# Tuning a nanobody against ankyrin repeat domain-containing 45

Target, ankyrin repeat domain-containing 45 from Cyprinidae: MWGQLDTLKTLVELNADFQAINFRGEKAVDVARRYGKLDCAEYLAWAEAKQSLQAFIQDVRDVIADPEKVQGKLSKEDKTVCINTCSAKSDWIHNTKNATIQDFSEQKKHLEDVLAPILLKLNTQCEN

Starting nanobody, numbered sequentially rather than by an antibody scheme: EVQLVESGGGLVQAGGSLRLSCVASGIGSYLFNAAWYRQPPGNERDWVATIRILRTTYADSVKGRFTVSRDNAKNTLYLQMNSLEPEDTATYYCWDMFRGIWGQGTLVTVSS

Predicted complex (target, then binder):
Amino acid sequence: MWGQLDTLKTLVELNADFQAINFRGEKAVDVARRYGKLDCAEYLAWAEAKQSLQAFIQDVRDVIADPEKVQGKLSKEDKTVCINTCSAKSDWIHNTKNATIQDFSEQKKHLEDVLAPILLKLNTQCEN
Amino acid sequence: EVQLVESGGGLVQAGGSLRLSCVASGIGSYLFNAAWYRQPPGNERDWVATIRILRTTYADSVKGRFTVSRDNAKNTLYLQMNSLEPEDTATYYCWDMFRGIWGQGTLVTVSS
Repeated sequence: MWGQLDTLKTLVELNADFQAINFRGEKAVDVARRYGKLDCAEYLAWAEAKQSLQAFIQDVRDVIADPEKVQGKLSKEDKTVCINTCSAKSDWIHNTKNATIQDFSEQKKHLEDVLAPILLKLNTQCEN
Repeated sequence: EVQLVESGGGLVQAGGSLRLSCVASGIGSYLFNAAWYRQPPGNERDWVATIRILRTTYADSVKGRFTVSRDNAKNTLYLQMNSLEPEDTATYYCWDMFRGIWGQGTLVTVSS
């Protein structure tokens, strides 16, 4: 119960920021690989893939919920597609056991492809 | 199949400005989640700025001087760098956080 892998699983479940880059420009997965912790590196890569999809879902939800960011550029239908697609992906994450890194990548690609026509309507402005 | 290409680097005097570009190529590359990093000569890569769909964040050392933007029609991420200092000398990299892909880098040299 005090193994390095179990500790990493606990930190990931607590949503620790394992994608942070250290002073050498390395993520936690790179450090684990450099020191030969292959089971930890494999788990961190898996957790990174899952968290990347979850983060994209949340970013979309945050954007469509903010009237200033959308400023009338999205139709009601556009917002409905965003909401429903994000919910479907969130449900997939919760209901899929034994998802692989590739499974997460395919879900991310599908989510991005479906939402791209909508999100491309939203240009980025410079903010200081 | 997805490739990031940075450009716009060069030699500039302190106090000057440069605008870097990162063009994503390959079908299905959109740069919705991307970042700029820099690697000073002989040093580690440092985070500069991140864009997540429409939200931008900046390292304290560049806040107020650097601005990230994206042109969706050109699939291009920009870094506008103003009030440049010699400490900003580095190779600047574009990072696609979604795909884990780095660009080749573009060198910025700021002279005294």

Every structure and outcome here is computed, not measured.

## 1. F32→H

The binder's F32, in CDR1, rests against target E112, A116, L119 and L120. What does F32→H do to affinity?

Result: It is predicted to reduce it sharply, and no reliable pose emerges. A smaller, polar ring probably suits this largely nonpolar patch poorly.

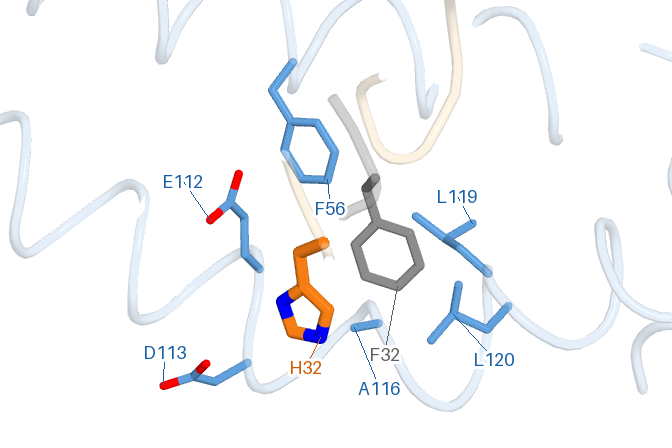
F32→H, with the old side chain gray, the new one orange and target residues, including A116, L119 and L120, blue. Throughout, dashed lines are the polar contacts of just the one model drawn; the text goes by what most predictions agree on, which may be fewer bonds.

## 2. G28→N, N33→G, I53→D

In CDR1, G28 grazes target E112 and D113, and N33 grazes F56 and D59. In CDR2, I53 nestles against target F56, D59, V60, V63 and L119. Are these changes positive, negative or null for affinity?

Result: Strongly negative, the prediction says, with the placement uncertain. An aspartate among nonpolar residues and beside target D59 is a plausible culprit, though untested alone.

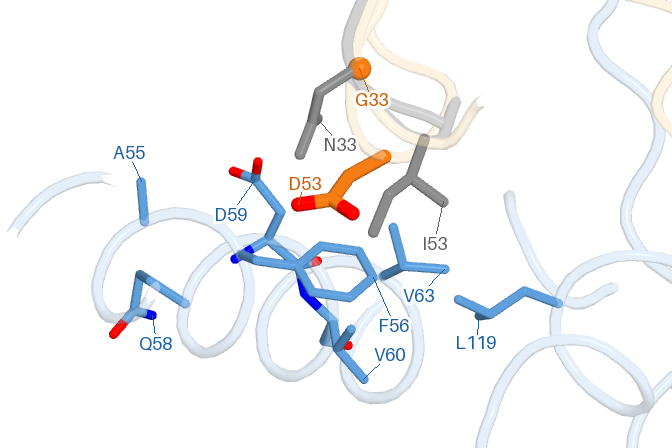
I53→D and N33→G, laid onto the earlier pose, near target F56, D59 and V60.

## 3. F32→V

What consequence does F32→V have for binding, given the ring's contacts with target A116, L119 and L120?

Result: Predicted binding becomes much weaker, without a dependable pose. Valine is nonpolar but probably too short to span the patch.

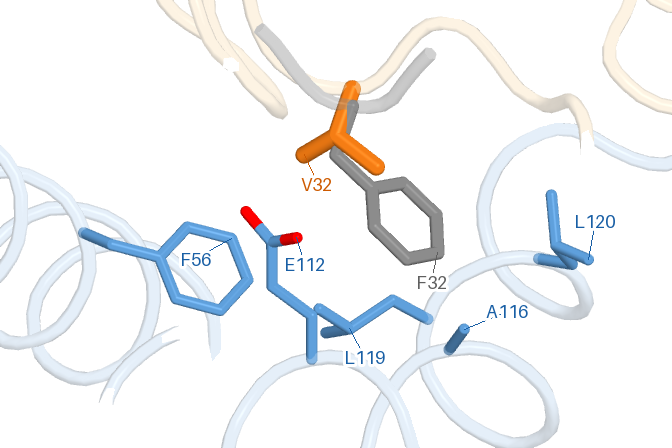
F32→V beside target A116, L119 and L120.

## 4. F32→V, N33→H

The same valine now comes with a histidine replacing N33, which brushes target F56 and D59. How would this candidate fare against the running best?

Result: Likely far worse, and the model cannot place it firmly. Histidine does not rescue the valine change.

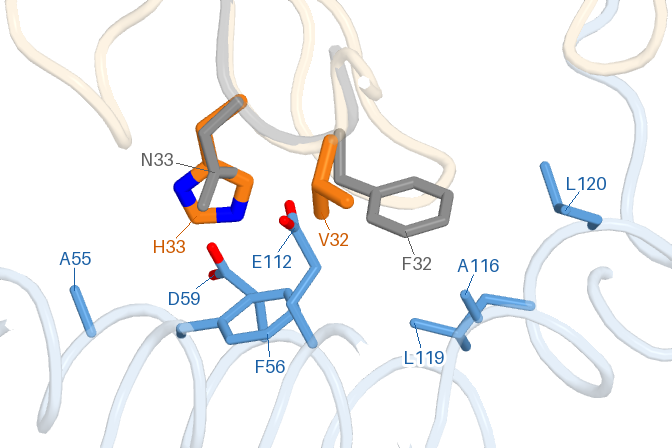
F32→V and N33→H, laid onto the earlier pose, near target F56, D59 and L119.

## 5. F32→L

Leucine replaces the ring lying against target E112, A116, L119 and L120. Does this candidate outperform the running best?

Result: No, it is predicted to underperform. The pose shifts, and L32 keeps E112 and A116 but loses both target leucines. The binder's N33 and I53 gain hydrogen bonds, but its R52 gives up a salt bridge to target D59 and approaches the like-charged K108. Leucine seems only a partial substitute for the ring.

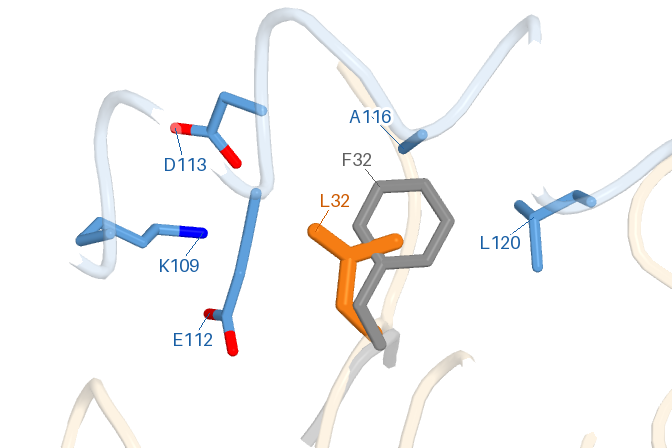
F32→L, with the old binder laid onto the new pose, near target E112, A116 and L120.

## 6. Y30→F, F32→M

The binder's Y30 shares target E112, A116 and L120 with F32. What do Y30→F and F32→M do to affinity?

Result: They greatly reduce predicted affinity and leave the pose unresolved. Flexible methionine may replace a flat ring poorly, although the lost hydroxyl could also matter.

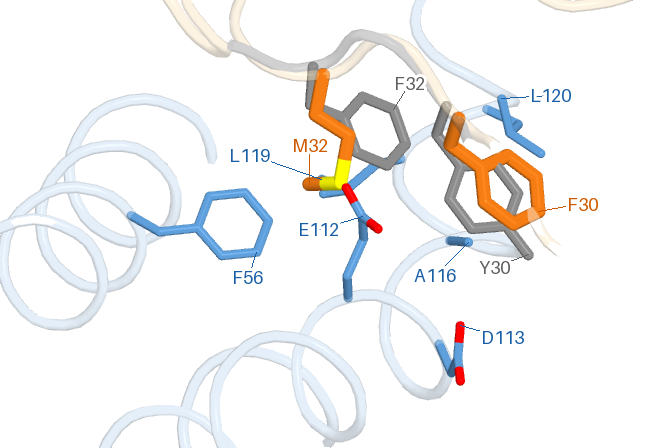
F32→M and Y30→F, laid onto the earlier pose, near target E112, A116 and L120.

## 7. Y30→F, F32→S

Both rings lying against target A116 and L120 change again. Is this pairing positive, negative or null?

Result: Very negative for predicted affinity, with no trustworthy pose. Small, polar serine probably leaves the patch uncovered.

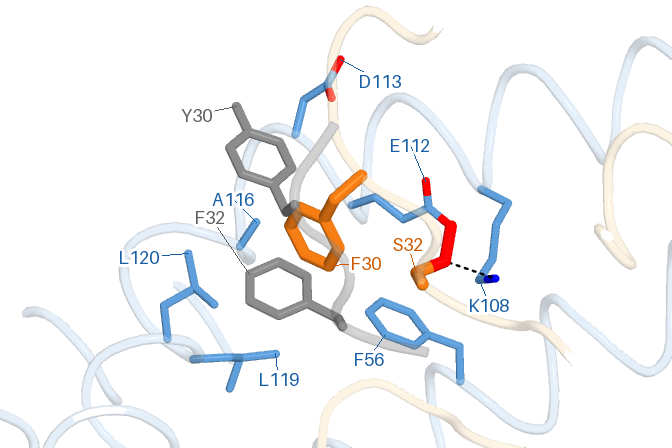
F32→S and Y30→F near target A116, L119 and L120.

## 8. F32→L, N33→S, T56→D

Besides F32 on its nonpolar patch, this candidate alters N33, which skims target F56 and D59, and T56, which skims E127. What consequence follows for binding?

Result: Modelled binding becomes far weaker and the pose uncertain. F32→L alone cost less, so the other changes seem to add harm, perhaps through repulsion between the new aspartate and target E127.

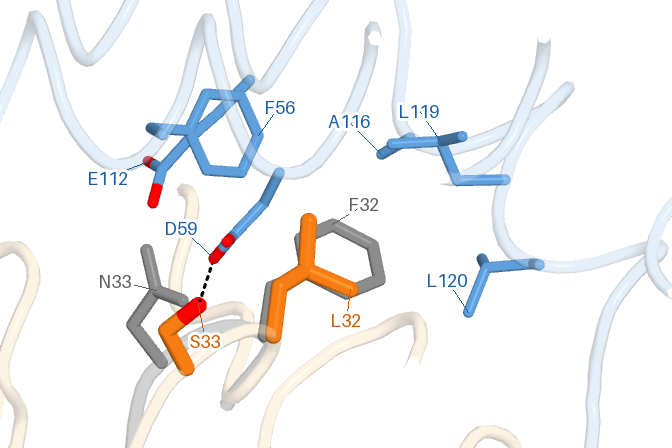
F32→L and N33→S near target F56, D59 and L119.

## 9. F98→D

In CDR3, F98 leans on target K108 and E112. How would a binder carrying F98→D fare?

Result: Likely worse than the running best. D98 forms a salt bridge with target K108 but sits near the negative E112, with which the binder's Y30 and F32 lose contact. Repulsion and the missing ring probably outweigh the new bridge.

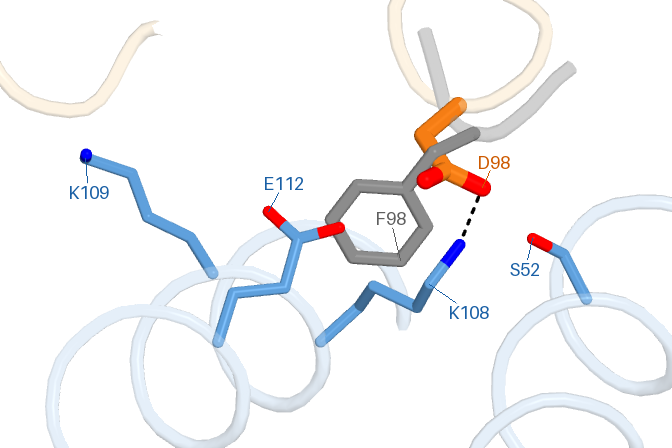
F98→D near target K108, K109 and E112.

## 10. Y30→F, R52→H

Y30 touches target E112, A116 and L120, while the binder's R52 forms a salt bridge with target D59. Does this candidate outperform the running best?

Result: No, it falls far behind in prediction, with no settled pose. Shorter, mostly neutral histidine is unlikely to keep the bridge, though Y30→F may share the blame.

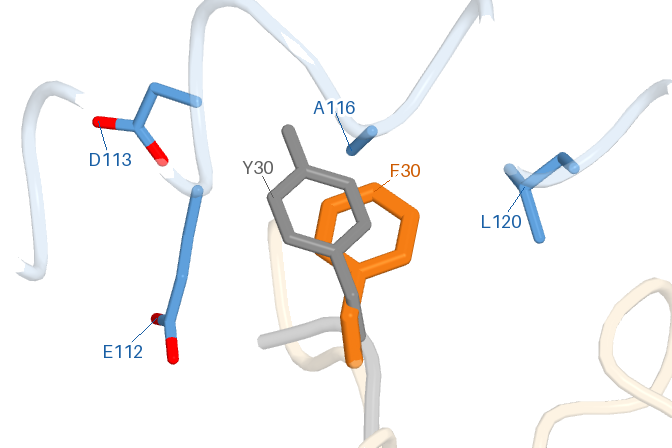
Y30→F near target E112, A116 and L120.

## 11. F32→Y, R52→L

F32 lies on target A116, L119 and L120, and R52 pairs with D59. What do these changes do to affinity?

Result: Predicted affinity drops steeply, and the placement is unreliable. Leucine cannot form the salt bridge, and tyrosine brings a hydroxyl to a nonpolar patch; either could be responsible.

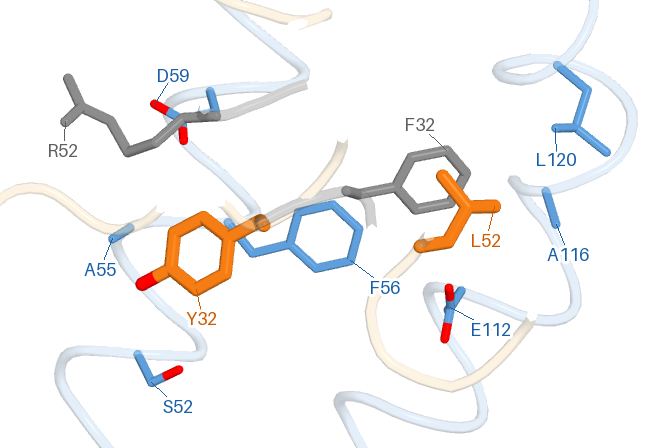
F32→Y and R52→L near target F56, D59 and A116.

## 12. G28→R, I53→F

G28 lies at the fringe of target E112 and D113, while I53 fits against F56, D59, V60, V63 and L119. Positive, negative or null?

Result: Strongly negative in the model, which finds no convincing pose. Phenylalanine may be too bulky here, or the CDR1 loop may need its glycine.

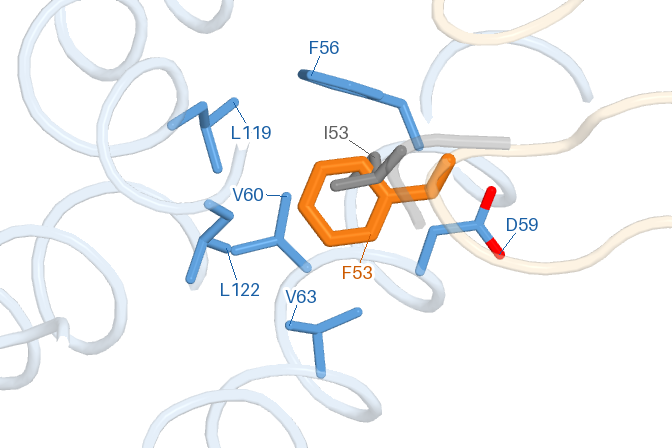
I53→F among target F56, V60, V63 and L119.

## 13. M97→N

M97, in CDR3, has no lasting contact with the target. What consequence does M97→N have for binding?

Result: Predicted binding becomes stronger, and this candidate becomes the running best. N97 lightly touches target S52 and K108. A small amide may suit these polar neighbors, but such faint contacts do not fully explain the gain.

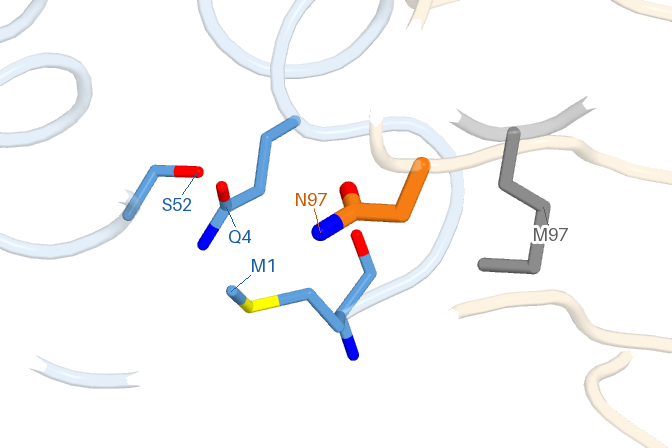
M97→N near target M1, Q4 and S52.

## 14. I53→L

With N97 carried forward, I53 still sits against target F56, D59, V60, V63 and L119. How would I53→L fare?

Result: Likely worse than the running best. L53 keeps these contacts except L119. Its different branching may fit less well in this particular setting.

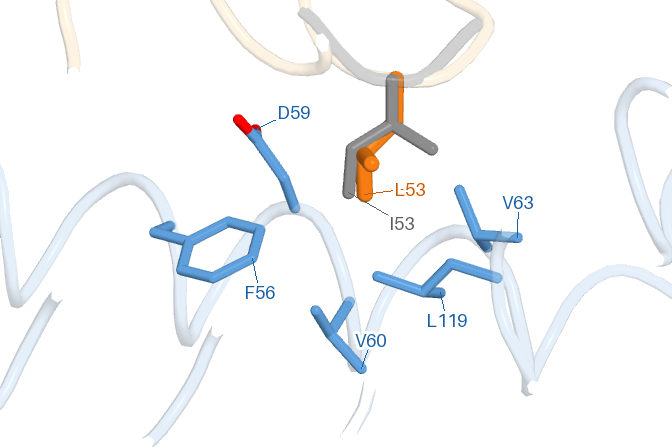
I53→L, with the old binder laid onto the new pose, among target F56, V60, V63 and L119.

## 15. N33→Y, I53→L, L54→V

In the running best, N33 has no persistent target contact, I53 occupies the patch around target F56 and V60, and L54 touches K69, L122 and N123. Does this candidate outperform it?

Result: Yes, it is predicted to, and all three changes carry forward. In a shifted pose, Y33 meets target S52, L53 touches F56, D59, V60 and L119, and V54 touches D59, V63 and K69.

The binder's F32 gains target F56, E44 forms a salt bridge with R34, and N97 hydrogen-bonds to S52, while framework N72 loosens its hold around target L120 and N123. Since I53→L alone hurt, the gain probably depends on the accompanying changes and the new seating.

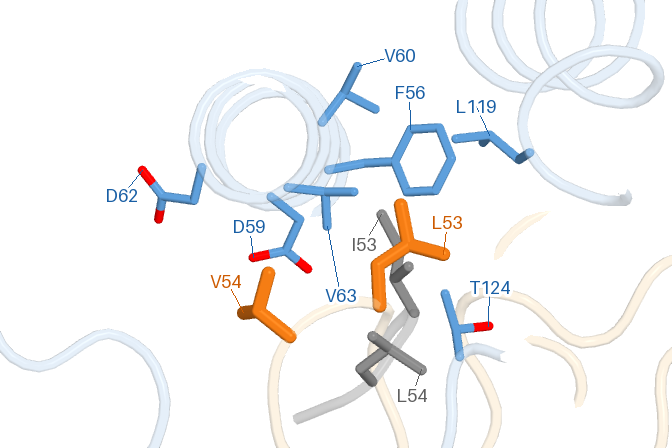
I53→L and L54→V, with the old binder laid onto the new pose, near target F56, D59, V63 and L119.

## 16. Y30→H, G100→Y

Y30 rests on target E112, A116 and L120, while G100 in CDR3 makes no consistent contact. What do these changes do to affinity?

Result: They raise predicted affinity, and both join the running best. H30 keeps target A116 and L120 and gains a backbone hydrogen bond with E112. Y100 lies against target E48, A49, I101 and S105 and hydrogen-bonds to E48 and K108.

The binder's F98 adds a backbone hydrogen bond with target S105, though R99 loses a salt bridge to D113 and N72 a hydrogen bond to L122. Tyrosine's added surface is a plausible source of the gain, but neither change is tested alone.

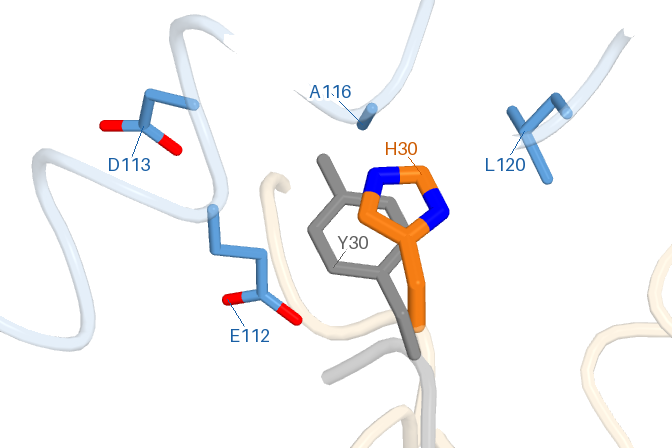
Y30→H near target E112, A116 and L120.

## 17. L53→I

L53 now contacts target F56, D59, V60 and L119. Is restoring isoleucine positive, negative or null?

Result: Null, most likely, so the running best keeps L53. The pose shifts, and I53 trades target L119 for V63. Either side chain seems to fit in this setting, so touching L119 from here does not appear essential.

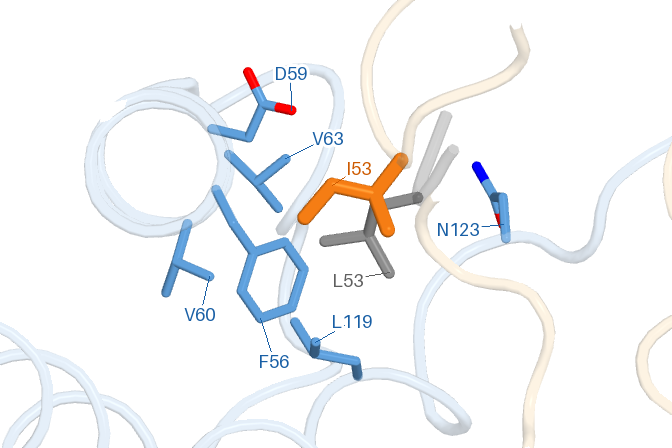
L53→I among target F56, V60, V63 and L119.

## The best design and what the target wants

The best design is candidate 16: EVQLVESGGGLVQAGGSLRLSCVASGIGSHLFYAAWYRQPPGNERDWVATIRLVRTTYADSVKGRFTVSRDNAKNTLYLQMNSLEPEDTATYYCWDNFRYIWGQGTLVTVSS

It carries Y30→H, N33→Y, I53→L, L54→V, M97→N and G100→Y. It is predicted to bind far better than the start, with a confidently modelled interface.

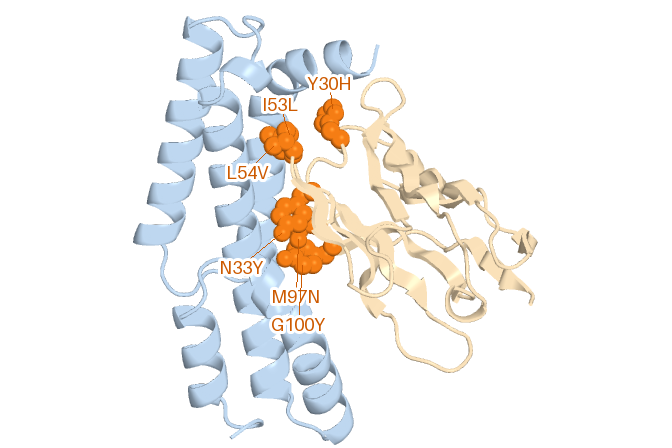
The final complex, with the target pale blue, the binder pale orange and side chains that differ from the start as orange spheres.

The predictions favor covering the target's nonpolar helical surface. Phenylalanine at binder position 32 suits target F56, A116, L119 and L120, and every candidate replacing it does worse. Position 53 favors leucine or isoleucine against target F56 and V60, with the choice depending on its neighbors.

Around that core, the predictions favor keeping binder R52 paired with target D59, R99 paired with E112, and the F98 ring against K108 and E112. In CDR3 they favor a small amide at 97 and a tyrosine at 100, both hydrogen-bonding toward target E48 and K108. H30, Y33, V54 and Y100 are supported only in combination with other changes.

They argue against small or polar residues at 32 and an aspartate at 98, near target E112. Less certainly, since these changes come in groups, they argue against charge or extra bulk at 53 and against giving up R52.